Tuning a nanobody against a DUF4873 domain-containing protein

The target, a DUF4873 domain-containing protein from Streptomycetaceae: MGTSSYEGPAMVLAGGLEIRVHAELTAETPRHGQTGWRGTLQAEEAGEDFESMHESHSGRLRLYDGREGAFTVTRAVQGFGRTTLRITGSGSIPF

The starting nanobody, numbered sequentially along its chain: EVQLVESGGGVVQPGGSLRLSCVASRITYRIYFMAWYRQTPGNQRDWLATIADSGEIYYADSVKGRFTVSRDNAKNTVYLQMNSLRPEDTALYYCRDMSGNYWGQGTLVTVSS

This is the structural model for those sequences.
């Protein structure tokens, strides 16, 4: 299987703010041969800045070993003190 | 802005041990991740380990089982216990505040054979 993944803590870097999240990320090799990545970012008790990220918002994700990747938000879901963003990578795979 | 100071480097024989310290001061924000890196001349800094504010610790494969990270929150200090040292562990060791993206000045470890 040529799919790589990442699961663990990370930081969202947006507008000079740094927000701790749990990231679950998967790299994919599409049929056209271009490799992308996507996943979910989840924060408990997220502040207004994280909760205001909507479809098309962008940011950078810093993984626990310092690797970074750029992303855009494709969907935001909230419930019971938890905010989850579905994201797609807008550049190189950081994992 | 946070200030990081590493200490505890020195000269040690292969198989020996050292404990490095990283003291943080001027802290005006929550530090979620602290990390240890090392660098040899002409190379990029290599990530070694990260400790989260929750206490979770992650290690690079190259040091897993030989290096241990710990934290003393009362002293704002992170430690790197290095055991079974090898000549290839010779490097300048840095701590990094991954939240604010600040680095210390480094402490030199020499493992001479």
């Amino acid at each position: 299987m040529g799919t790589s993944s990442y699961e663990g803590p990370a930081m969202v870097l947006a507008g000079g703010l740094e927000i701790r999240v749990h990231a679950e990320l998967t790299a994919e090799t599409p049929r056209h041969g271009q490799t992308g990545w996507r996943g979910t970012l989840q924060a408990e008790e997220a502040g207004e800045d994280f909760e205001s990220m909507h479809e098309s918002h962008s940011g950078r994700l810093r993984l626990y070993d310092g690797r970074e990747g750029a992303f855009t938000v494709t969907r935001a879901v909230q419930g019971f003190g938890r905010t989850t963003l579905r994201i797609t990578g807008s550049g190189s795979i950081p994992f | 802005e946070v200030q990081l100071v590493e200490s505890g480097g020195g000269v040690v024989q292969p198989g020996g041990s050292l404990r490095l310290s990283c003291v943080a001061s001027r802290i005006t924000y929550r530090i979620y991740f602290m990390a240890w890196y090392r660098q040899t001349p002409g190379n990029q800094r290599d990530w070694l380990a990260t400790i989260a504010d929750s206490g979770e610790i992650y290690y690079a494969d190259s040091v897993k089982g030989r290096f241990t990270v710990s934290r003393d929150n009362a002293k704002n200090t992170v430690y790197l216990q290095m055991n079974s040292l090898r000549p290839e562990d010779t490097a300048l060791y840095y701590c990094r505040d991954m939240s604010g993206n600040y680095w210390g000045q480094g402490t030199l470890v020499t493992v001479s054979s």

Every structure and every shift in binding described here comes from computation, not experiment.

The first mutant changes S to R at position 99 in CDR3, where serine only grazes the target's M11, E18 and R62. This binder is predicted to bind more avidly than the starting nanobody. The arginine lies against target M11, probably helped by its longer reach, although several other contacts also shift. It becomes the working design.

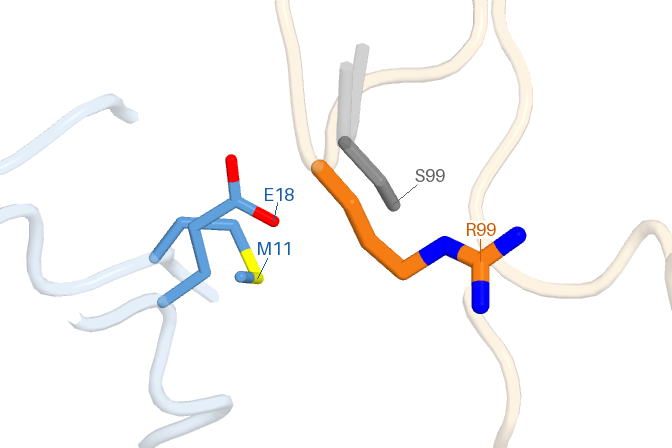
S to R at position 99 near target M11 and E18, with the old side chain gray, the new one orange and target residues blue. In every panel, a dashed line is a polar contact in that particular model; the description keeps to bonds found in a majority of the models.

Next comes N to S at position 101, a CDR3 site that now has no stable partner. If this edit is applied, binding is expected to stay about flat. Serine hydrogen-bonds to target R62, apparently for little net gain, and N101 stays.

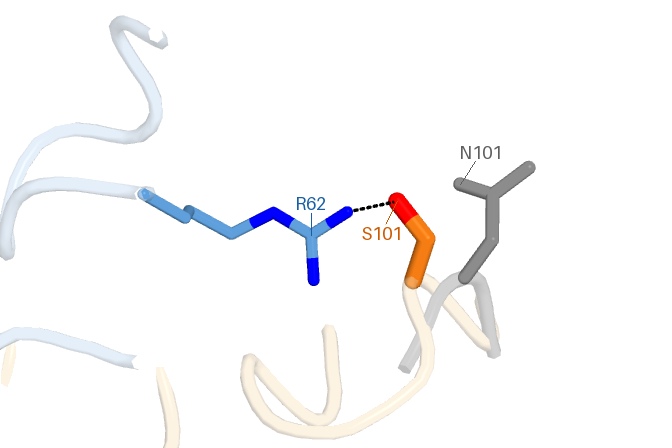
N to S at position 101, beside target R62.

In CDR2, Y to D at position 58 replaces a ring that rests on target P9 and Y64. Following this edit, the modelled complex shows severely impaired binding. No reliable pose emerges, but a small, charged side chain is presumably a poor cover for those two rings.

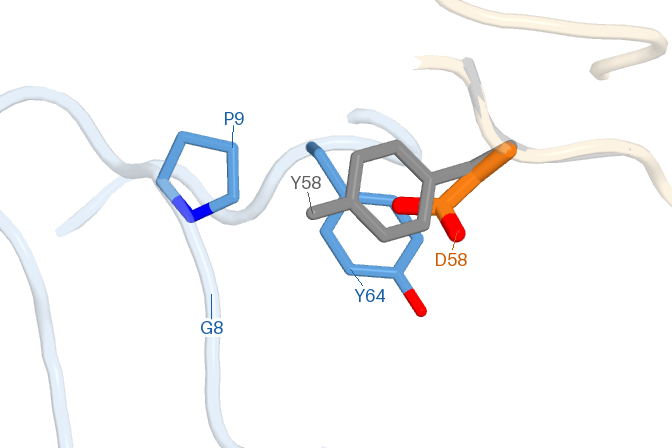
Y to D at position 58, overlaid on the earlier pose with target G8, P9 and Y64.

Y to F at position 58 alters the same contact with target P9 and Y64. This binder is predicted to bind about as avidly as the working design. Phenylalanine preserves both contacts, suggesting that the ring matters and the hydroxyl is dispensable. The working design keeps Y58.

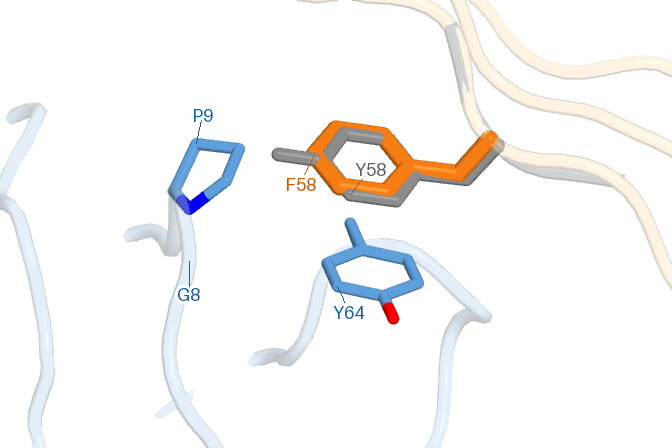
Y to F at position 58, with target G8, P9 and Y64.

R to Y at position 96 removes a positive CDR3 charge that sits close to another, the target's R62. With this edit, predicted binding goes down sharply. Tyrosine hydrogen-bonds to R62, while the backbone of binder G100 loses its bond to that residue. Relieving a repulsion looks helpful on paper, and these contacts do not readily explain the size of the loss.

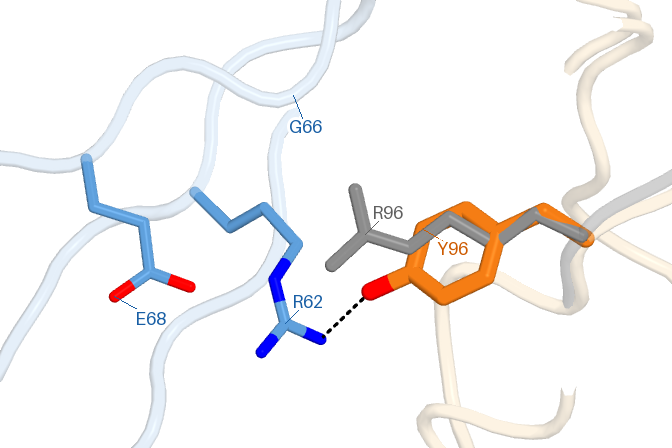
R to Y at position 96, with target R62, G66 and E68.

In CDR1, F to S at position 33 replaces a side chain spanning target P9, A10, M11 and Y64. The resulting complex shows greatly weakened binding in the prediction. Its pose is uncertain, but serine is probably too small and polar to cover this largely nonpolar patch.

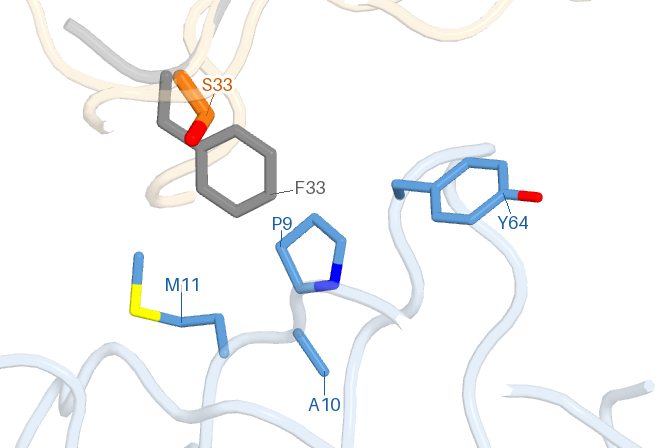
F to S at position 33, with target P9, A10, M11 and Y64.

The next mutant has M to L at position 98 in CDR3. Methionine lies against target R62 and Y64, and its backbone hydrogen-bonds to R62. The leucine binder is expected to bind more avidly than the working design. It keeps those contacts, while binder N101 settles against R62 and binder G100 gives up its backbone bond there. Leucine may fill the same space with less flexibility to lose on binding. The edit is carried forward.

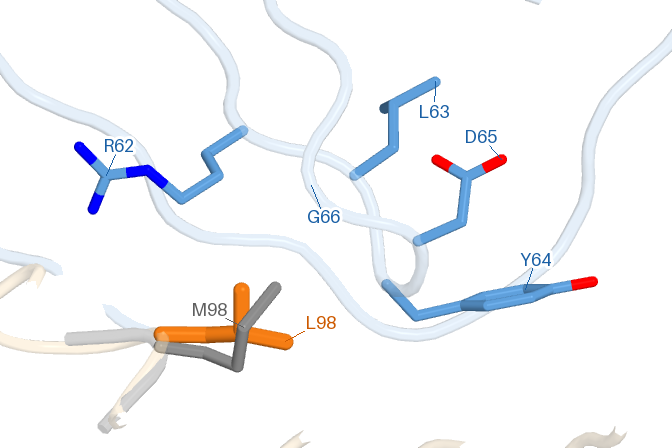
M to L at position 98, beside the target stretch from R62 to G66.

R to K at position 96 swaps one positive side chain for another near target R62. If it is applied, computed binding falls steeply. The mutant cannot be placed reliably on the target. Since tyrosine also fares badly, arginine's particular shape or hydrogen bonding may matter here, beyond its charge.

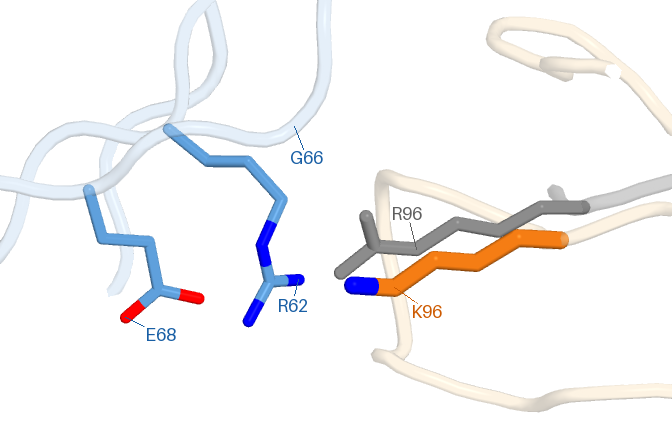
R to K at position 96, with target R62, G66 and E68.

T to Y at position 50 edits a CDR2 residue that touches target Y64 and hydrogen-bonds to its backbone. Following the edit, predicted binding is badly impaired. There is no trustworthy pose to inspect, but a bulky ring plausibly cannot fit where threonine approaches the target's main chain.

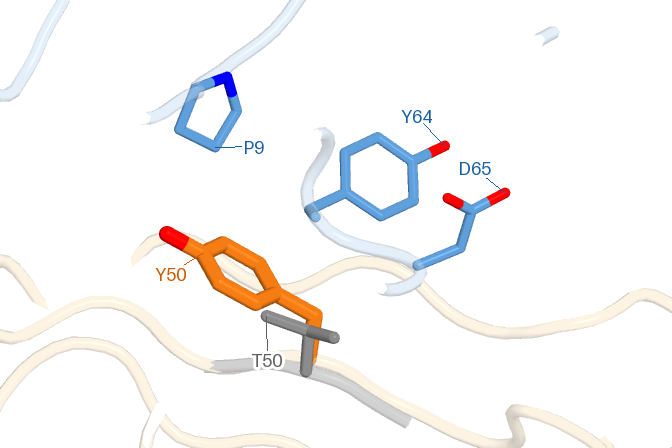
T to Y at position 50, with target P9, Y64 and D65.

Also in CDR2, D to S at position 53 replaces an aspartate that lies against target R20 and forms a salt bridge with it. This binder is predicted to bind less avidly than the working design. Serine hydrogen-bonds to target E44 instead, which seems not to repay the lost charge pair. D53 stays.

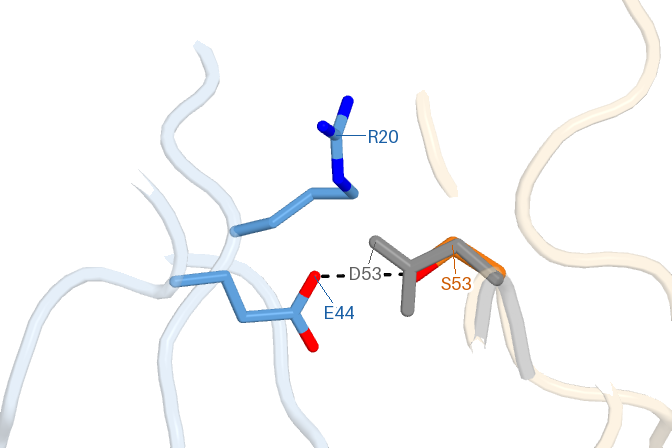
D to S at position 53, with target R20 and E44.

Two edits come together next: S to D at position 54 in CDR2 and G to K at position 100 in CDR3. The serine has no consistent contact, and the glycine only brushes target E18. With both applied, binding is expected to go up. D54 forms a salt bridge with target R20, and K100 lies along target E18 and forms another, though binder A52 leaves target P9. Complementary charges are the likely reason, but neither edit can be credited alone. Both join the working design.

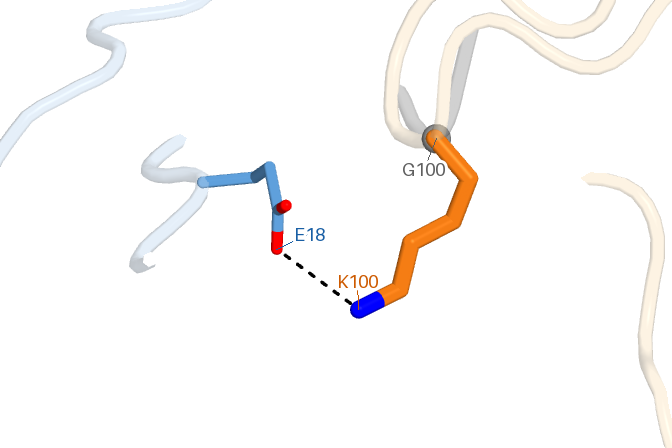
G to K at position 100, beside target E18.

Another pair combines T to R at position 50 with R to S at position 99. The threonine bonds to the backbone of target Y64, and the arginine now rests on target M11 and E18. Following these edits, the complex shows far poorer computed binding, and no dependable pose is found. Crowding at position 50 would agree with the earlier tyrosine mutant, but lost packing at 99 may also contribute.

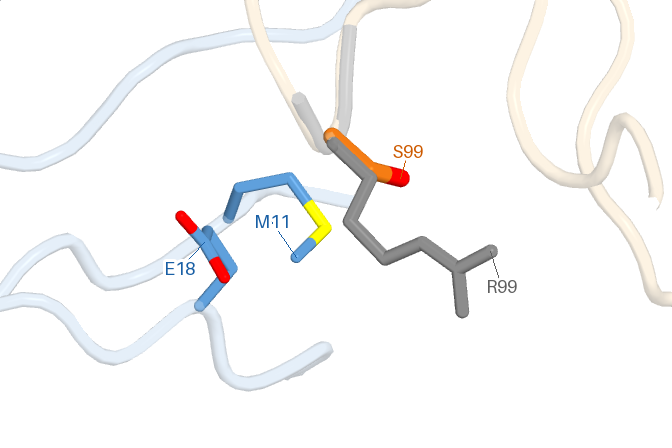
R to S at position 99, overlaid on the earlier pose with target M11 and E18.

E to R at position 56 reverses the charge of a CDR2 residue that scarcely reaches target P9 and R20. This binder is expected to bind about as avidly as the working design. Arginine settles against P9 but brings its positive charge near R20, and the two effects may cancel. E56 is retained.

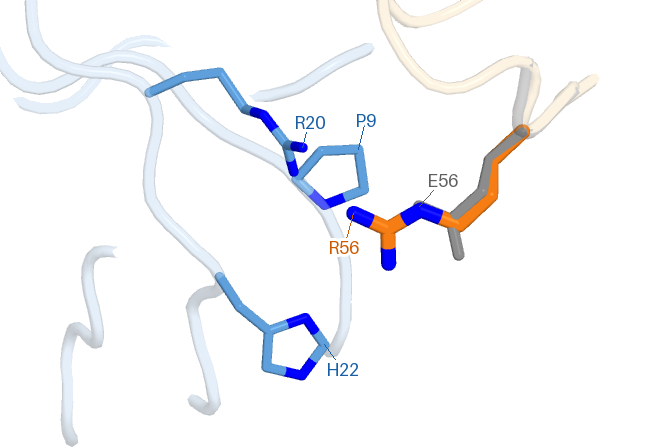
E to R at position 56, with target P9, R20 and H22.

The next mutant pairs L to I at position 98 with N to Y at position 101. Both old residues touch target R62, and leucine also reaches target Y64. If these edits are applied, predicted binding goes down. Y101 and the backbone of binder K100 gain hydrogen bonds to R62, but I98 no longer meets Y64, and binder R99 slips off target E18. The lost packing may outweigh the new bonds, although the edits cannot be judged separately. Neither is kept.

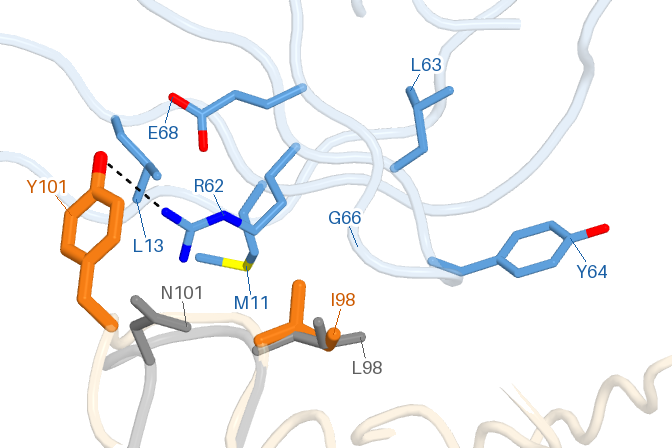
L to I at position 98 and N to Y at position 101, with target residues including M11, R62 and Y64.

D to I at position 54 and L to V at position 98 together replace a salt-bridge partner of target R20 and the side chain lying on target R62 and Y64. The modelled complex then shows severely impaired binding. I54 hardly reaches R20, and V98 holds R62 but misses Y64. Binder Y32 and F33 also lose contact with target R20 and A10, respectively. Both edits may cost something: one removes a charge pair, and the other, like isoleucine at 98, branches close to the backbone and falls short of Y64.

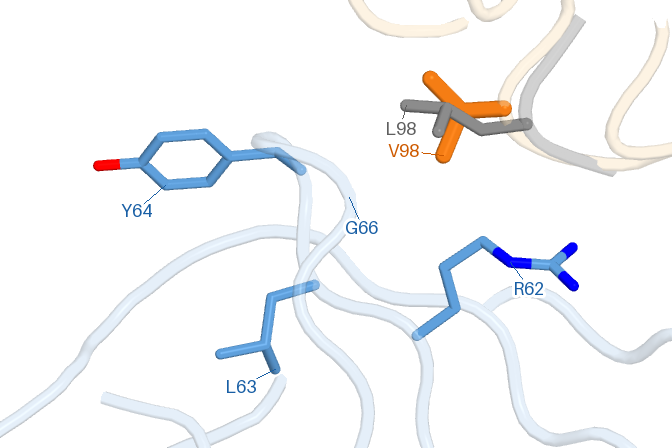
L to V at position 98, with target R62, L63, Y64 and G66.

I to T at position 57 comes with K to R at position 100. The CDR2 isoleucine makes no lasting contact, while the lysine pairs with target E18. This binder is predicted to bind about as avidly as the working design. Threonine likewise has no stable partner, and arginine keeps the salt bridge, suggesting that either positive residue serves. The working design is unchanged.

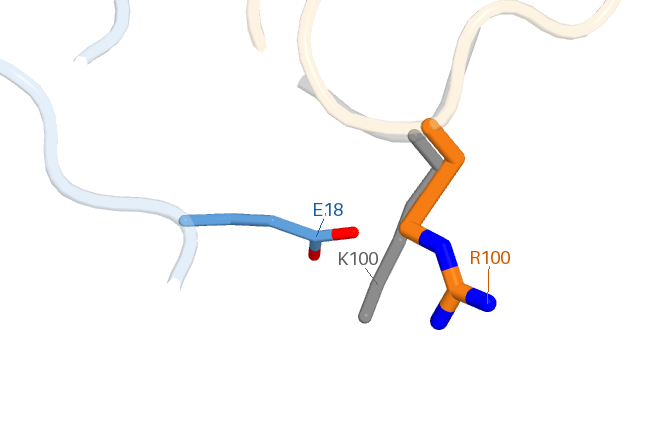
K to R at position 100, beside target E18.

The best design overall carries S to D at position 54, M to L at position 98, S to R at position 99 and G to K at position 100. It is predicted to bind far better than the starting nanobody, and its interface is modelled with confidence.

Its sequence: EVQLVESGGGVVQPGGSLRLSCVASRITYRIYFMAWYRQTPGNQRDWLATIADDGEIYYADSVKGRFTVSRDNAKNTVYLQMNSLRPEDTALYYCRDLRKNYWGQGTLVTVSS

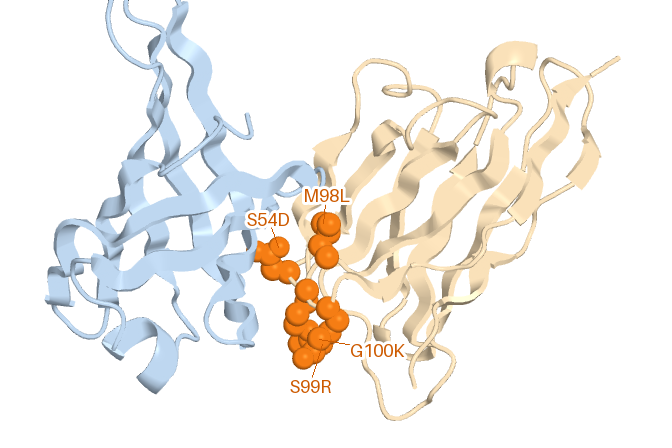
The whole final complex, with the target pale blue, the binder pale orange and side chains that differ from the start as orange spheres.

Against this target, the predictions favor nonpolar cover for P9, A10, M11 and Y64, supplied by aromatic rings at binder positions 33 and 58 and by leucine at 98, whose backbone also bonds to target R62. A compact threonine suits position 50, next to the backbone of target Y64. Binder Y32 rests on target M11 and R20, and framework residues Y37 and W47 meet the target's Y64–D65 loop, though no mutant tests these three.

Around that core, the predictions favor matched charges: acidic side chains at binder positions 53 and 54 for target R20, lysine or arginine at 100 for target E18, and a long arginine at 99 across target M11 and E18. They also favor keeping binder R96 despite its positive neighbor. The edits to avoid are small polar residues at 33 or 58, bulk at 50, loss of the charge at 53 and, less certainly, isoleucine or valine at 98. An added hydrogen bond to target R62 is not in itself enough to improve predicted binding.